The starting design is a helical minibinder of 77 residues, set against a DUF4222 domain-containing protein from Enterobacteriaceae.

Target sequence: MFSMNDFPDPGHCYQDDRGVRITVINVEDKRVVFMREGYPYLCMRPLHNFLAKFRKITEEKSNSAARPM

Starting design: SLLTKEDRAFVAKAERFERKAKAGLVTREDAKEMRRIVERHLEKKDKADPDMPPPVPIAAVDVLRVLMRVEKELANQ

This is the structural model for those sequences.
Amino acid sequence: MFSMNDFPDPGHCYQDDRGVRITVINVEDKRVVFMREGYPYLCMRPLHNFLAKFRKITEEKSNSAARPM
Amino acid sequence: SLLTKEDRAFVAKAERFERKAKAGLVTREDAKEMRRIVERHLEKKDKADPDMPPPVPIAAVDVLRVLMRVEKELANQ
């Protein structure tokens, strides 16, 4: 079980070990809904797989307010 | 468009379900069938690339929300 601080945080940016940046939109039915930087389509990943691959990055690295609705 | 032919077939089914739900005509059988359809579609997406899943249509997010609401309503009857 992960801590509540590790739960995906909507509107925040994450990055995997390959440097792929994504923005979390929400969690639906144990799936993380997100958008990849520069990619205009939604993606989904099972929650446990998302938590294993992505780490939250600081808002200071975001150049603009790339906040999903 | 990066959506596959299978994605477009799924979208048509999801949108039909949403119209039926808006009209108040969804039965338990309809909800069970749509649940099975969406889960099968998303399972395929989950398995296609464990590192970076392929894109999903917006209709997948929308239909999950509608399904969860309809399933809750049906369970309360």

The binder's second and third helices, and the loop between them, lie across the target's strands and neighbouring loops. In that binder loop, Val56 forms a backbone-to-backbone hydrogen bond with target Leu42, while Pro53 and Pro55 rest on aromatic side chains. Nearby, binder Arg35, Asp46 and Arg65 form salt bridges with the target's Asp29, Arg31 and Glu28, respectively. All structures and outcomes here are a prediction model's view of the interface, and none is a laboratory measurement. Edits are always to the binder, and each mutant is compared with the template, the best design up to that point.

Binding after Arg35Val + Leu42Ile is predicted to be much weaker. In the template's second helix, Arg35 pairs with target Asp29, and Leu42 lies against target Arg31 and Met44. The mutant cannot be placed reliably on the target. Valine cannot form the salt bridge, and both new residues are β-branched, which helices tolerate poorly, so either edit could contribute.

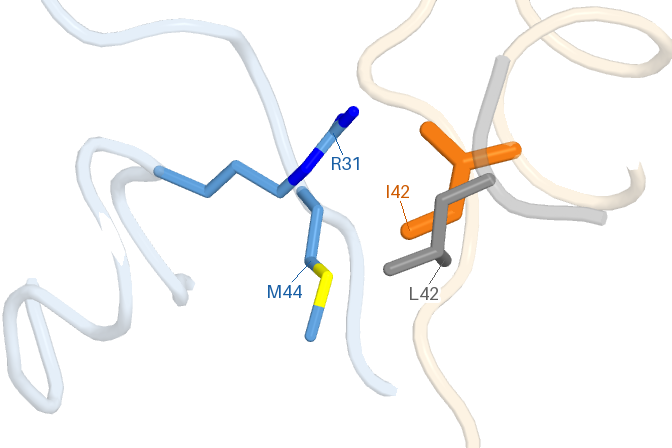
Leu42Ile is laid onto the template's pose near target Arg31 and Met44, with the old side chain gray, the new one orange and target residues blue. Only one of the repeated predictions is pictured each time, with dashes for its possible hydrogen bonds; the discussion ignores those that don't recur across predictions.

With Leu42Asn + Ile58Gln, modelled affinity improves. Asn42 keeps the contact with target Arg31 but leaves Met44. At the start of the third helix, Gln58 only grazes target Leu42, against which isoleucine had packed. Elsewhere, binder Asp49 gains a backbone hydrogen bond to target Arg45, and binder Leu64 reaches target Glu28. The polar side chains may let the binder settle more favourably, although their effects cannot be separated. This mutant becomes the template.

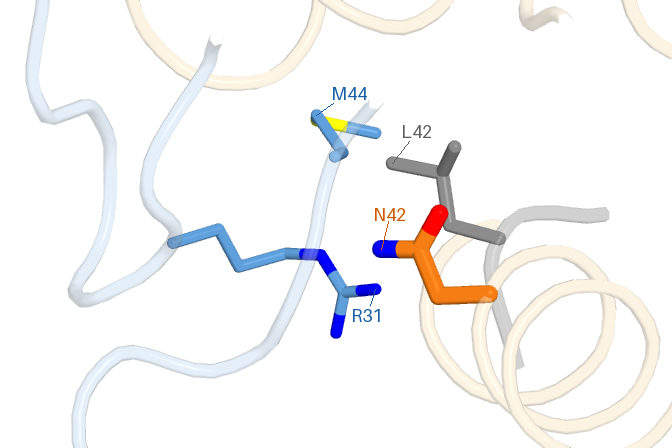
Leu42Asn is shown with target Arg31 and Met44.

If the template is edited by Asp46Ser + Gln58Met + Val61Ser, it is expected to bind far less strongly. Asp46, in the second helix, forms a salt bridge with target Arg31 and touches Pro46; Val61, in the third, rests on target Val33. No dependable bound arrangement emerges for the mutant. The serines remove a charge and a hydrophobic contact, plausibly a greater loss than methionine can repay from the marginal position 58.

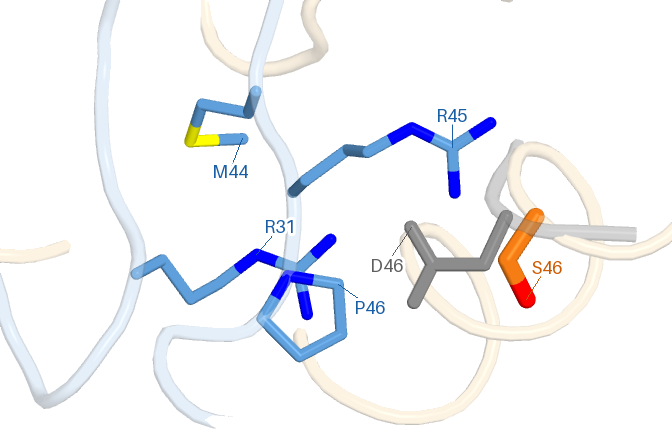
Asp46Ser is laid onto the template's pose near target Arg31, Met44, Arg45 and Pro46.

Pro53Ile + Pro55Ser + Met68Ile is predicted to reduce affinity sharply. In the template, Pro53 meets target Phe34, Cys43 and Arg45, Pro55 meets target Tyr41, and Met68, in the third helix, touches target Asp29. The mutant's position on the target is uncertain. Proline restricts the backbone, so replacing two may loosen the loop, but the edit at 68 could also matter.

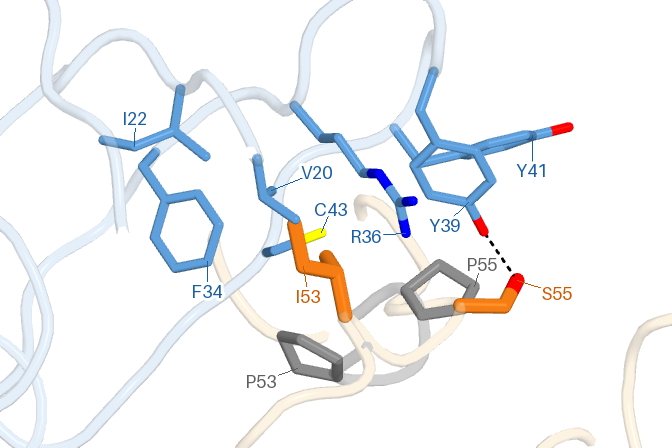
Pro53Ile + Pro55Ser is shown with target residues including Phe34, Tyr39, Tyr41 and Cys43.

Computed binding after Leu2Met + Leu64Phe is much weaker. Leu2, in the binder's N-terminal loop, touches target Tyr41, while Leu64, in the third helix, fits against target Glu28, Asp29 and Met44. The model finds no convincing fit for the mutant. A rigid phenyl ring may not suit the space that leucine fills, though neither edit is tested alone.

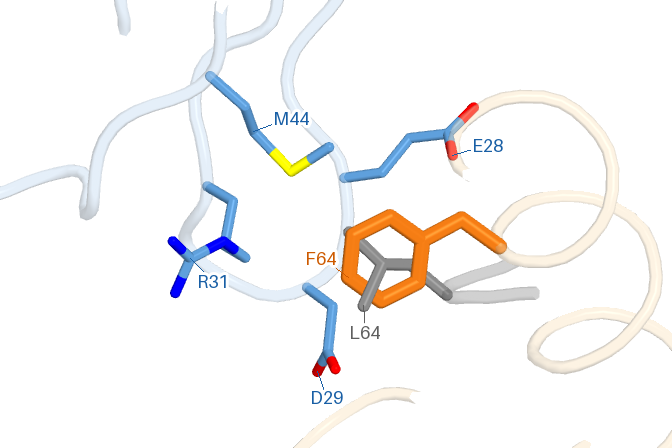
Leu64Phe is shown with target Glu28, Asp29, Arg31 and Met44.

With Pro55Leu, predicted affinity falls steeply. Proline touches target Tyr41, whereas leucine reaches both Tyr39 and Tyr41, yet binder Asp49 loses its backbone hydrogen bond to target Arg45. These contact changes do not readily explain so large a decline. One possibility is that the proline ring matters for the shape it imposes on the loop.

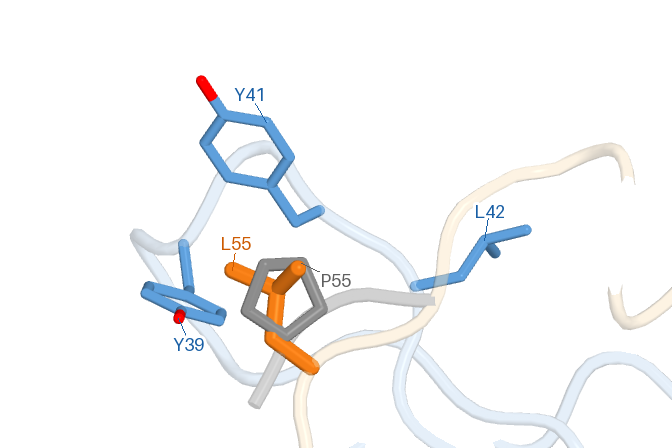
Pro55Leu is shown with target Tyr39, Tyr41 and Leu42.

Given Ala60Leu + Leu64Glu, the binder is expected to hold the target far less strongly. Both positions are in the third helix, where Ala60 just brushes target Met44 and Leu64 packs against it. The mutant has no well-defined placement. Glu64 would put a negative charge beside target Glu28 and Asp29, and Leu60 might crowd Met44; either could account for the result.

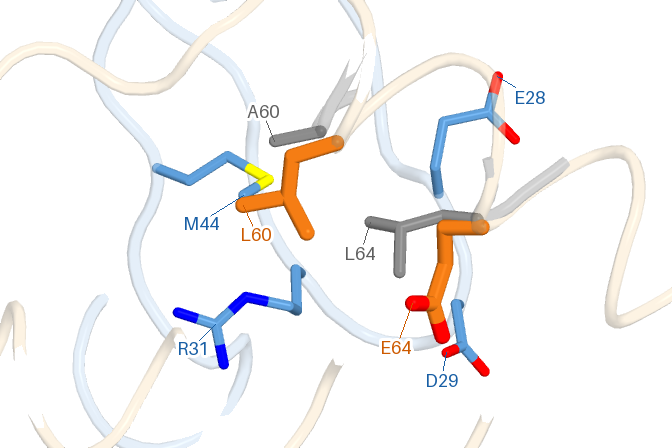
Ala60Leu + Leu64Glu is laid onto the template's pose near target Glu28, Asp29, Arg31 and Met44.

Arg35Ile + Asp51Gln + Met52Tyr is predicted to lower affinity greatly. The template pairs Arg35 with target Asp29 and, in the central loop, Asp51 with target Arg18, while Met52 lies against target Arg36. The mutant cannot be positioned with confidence. Removing the charges behind both salt bridges is a plausible cause, with the tyrosine's share unknown.

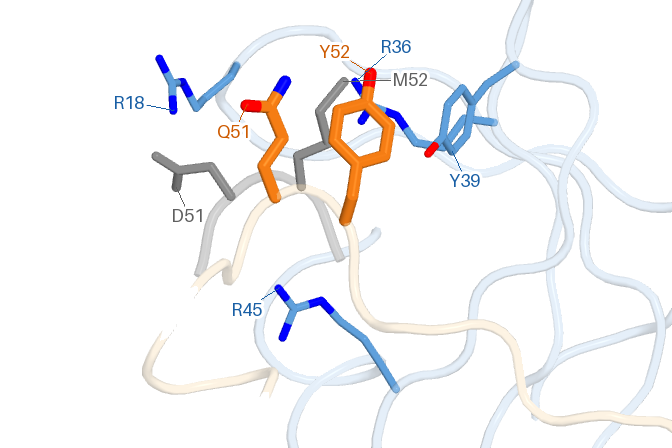
Asp51Gln + Met52Tyr is laid onto the template's pose near target Arg18, Arg36, Tyr39 and Arg45.

Binding after Pro53Tyr is predicted to be stronger. Tyrosine retains proline's contacts with target Phe34, Cys43 and Arg45, extends to Val20, Arg36, Lys53 and Phe54, and forms a hydrogen bond with Asp16. Binder Asp51 also gains a salt bridge to target Lys53. In exchange, binder Asp49 loses its hydrogen bond to target Arg45, and binder Met52 stops packing against target Arg36. The large ring apparently fills a hydrophobic patch that proline only partly covers, while its hydroxyl suits the polar rim. The edit is carried forward in the template.

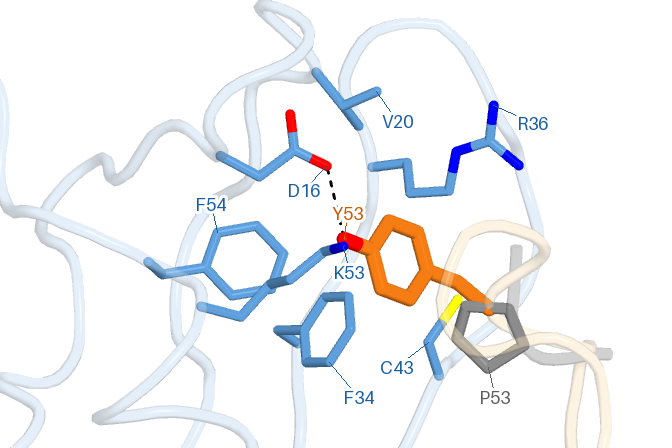
Pro53Tyr is shown with target Asp16, Val20, Phe34, Arg36, Cys43, Lys53 and Phe54.

With Pro55Leu on this new template, modelled affinity worsens. Here proline touches both target Tyr39 and Tyr41, leucine keeps only Tyr41, and binder Tyr53 loses contact with target Arg36. In both backgrounds, then, leucine disturbs a contact elsewhere in the loop, supporting the idea that Pro55 positions its neighbours.

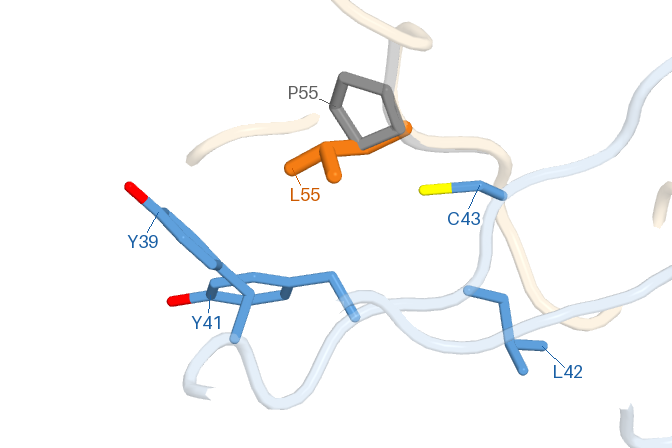
Pro55Leu is shown with target Tyr39, Tyr41, Leu42 and Cys43.

If edited by Tyr53Ile + Pro54Val + Val61Trp, the template is expected to bind much less strongly. The edits replace the ring that spans the target's Phe34 patch, a loop proline that skims target Leu42 and Cys43, and the small side chain resting on target Val33. No trustworthy complex results. Isoleucine offers neither tyrosine's reach nor its hydroxyl, valine may relax the loop, and tryptophan may be too bulky.

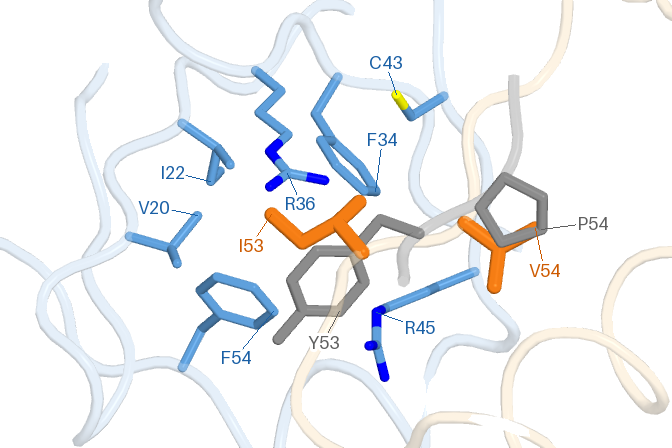
Tyr53Ile + Pro54Val is shown with target residues including Val20, Phe34, Cys43 and Phe54.

Arg35Tyr is predicted to reduce affinity severely. Tyrosine cannot reproduce arginine's salt bridge with target Asp29, and the mutant's placement becomes uncertain. Because this edit stands alone, it shows that position 35 matters in itself, and suggests that bulk and a hydroxyl are poor substitutes for the guanidinium group.

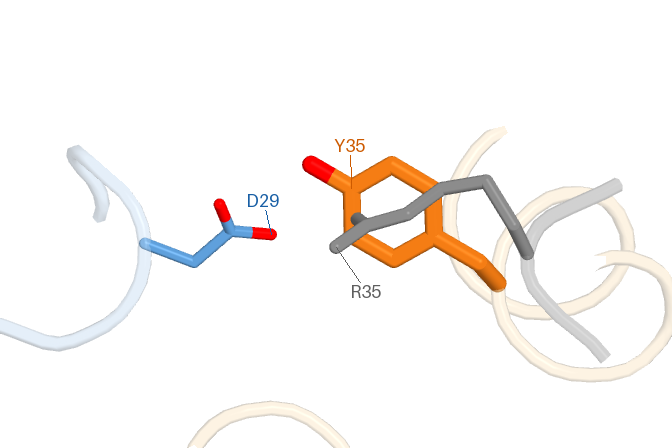
Arg35Tyr is laid onto the template's pose near target Asp29.

Computed binding after Leu2Tyr + Arg65Pro + Met68Gln is stronger. Tyr2 keeps leucine's contact with target Tyr41 but not Tyr39. In the third helix, Pro65 still touches target Glu28 but gives up the salt bridge, while Gln68 adds a hydrogen bond to target Asp29, against which methionine only packed. Binder Tyr53 also gains packing against target Asp16. An amide suits a carboxylate better than a thioether does, so Gln68 may help, but the gain belongs to the edits as a group. All three enter the template.

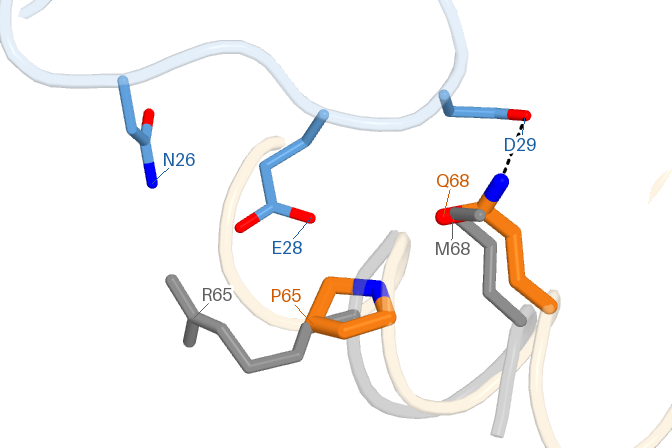
Arg65Pro + Met68Gln is shown with target Asn26, Glu28 and Asp29.

With Asp51Tyr + Val56Leu + Gln58Tyr, predicted affinity drops heavily. In the template, Asp51 touches target Arg18 and pairs with Lys53. Val56 bonds to the backbone of target Leu42 and packs along Leu42, Cys43 and Met44, while Gln58 sits at the margin. The model cannot settle on a position for the mutant. Every replacement is larger, so crowding may compound the loss of the salt bridge.

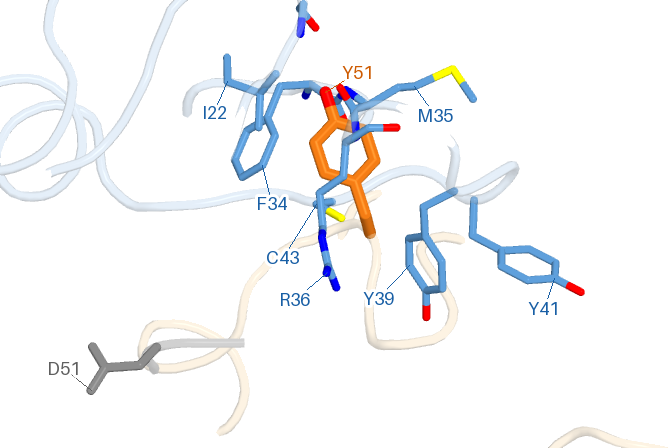
Asp51Tyr is laid onto the template's pose near target residues including Phe34, Arg36, Tyr39 and Tyr41.

Given Arg35Lys, the binder is expected to bind far less strongly. Lysine keeps the positive charge but makes no lasting contact with target Asp29 or any other target residue. The binder's loop suffers too: Asp51 leaves target Arg18, Tyr53 stops packing against target Asp16, and Met52 loses a backbone hydrogen bond that the template makes to target Arg36. Charge alone seems insufficient. Arginine's longer reach and forked hydrogen-bonding group would explain why every replacement tried here fares poorly.

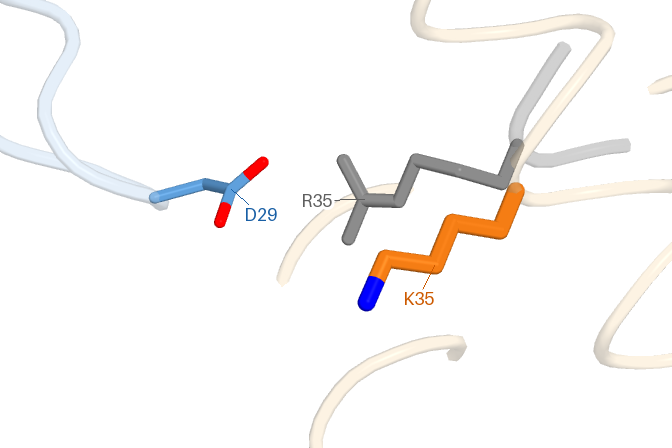
Arg35Lys is shown with target Asp29.

Lys45Ala + Pro54Ile is predicted to reduce affinity greatly. Lys45, in the second helix, only brushes target Arg45, and alanine makes no sustained contact. Ile54 skims target Leu42 and Cys43 just as proline does. The larger changes lie elsewhere: binder Asp46 loses its salt bridge to target Arg31 and its backbone hydrogen bond to Arg45, and binder Met52 loses its bond to target Arg36. Binder Glu39 now pairs with target Arg31 and binder Pro50 bonds to target Arg45, but binder Arg35 comes close to the like charge of target Arg31. Residues with little direct contact may thus help keep the interface aligned.

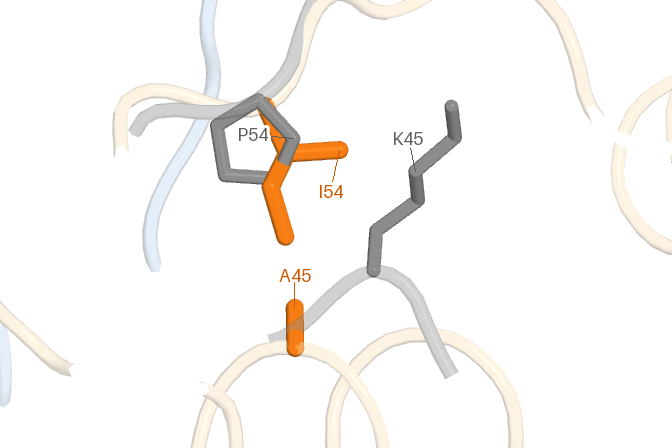
Lys45Ala + Pro54Ile is shown with no target residue close enough to be drawn.

The best design overall carries Leu2Tyr, Leu42Asn, Pro53Tyr, Ile58Gln, Arg65Pro and Met68Gln. Its interface is modelled with confidence, and it is predicted to bind much more strongly than the starting design.

Final design: SYLTKEDRAFVAKAERFERKAKAGLVTREDAKEMRRIVERHNEKKDKADPDMYPPVPQAAVDVLPVLQRVEKELANQ

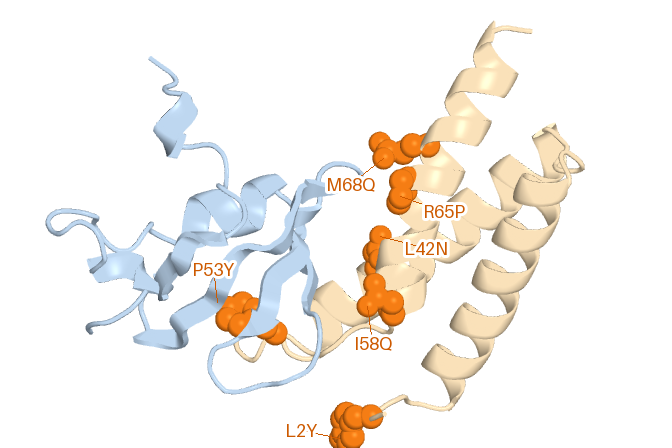
The whole final complex is shown with the target pale blue, the binder pale orange and the side chains that differ from the start as orange spheres.

For this target, the predictions favor a binder with tyrosine at 53, covering the target's Val20, Phe34, Cys43 and Phe54 and hydrogen-bonding to Asp16. They favor arginine specifically at 35, facing target Asp29, and proline at 55, against target Tyr39 and Tyr41. Single edits support each of these choices.

Evidence from combined edits is less direct. It favors keeping the binder's acidic Asp46 and Asp51 opposite the target's basic residues, Pro54 in the loop, and the modest hydrophobic side chains of Val56, Val61 and Leu64 along the target's Val33 and Leu42 to Met44. Polar amides suit binder positions 42, 58 and 68, and the salt bridge from 65 appears dispensable. The changes to avoid are replacing Arg35, even with lysine, exchanging the loop prolines at 54 and 55, and probably adding bulk at 56, 61 or 64 or a negative charge beside the target's Glu28 and Asp29.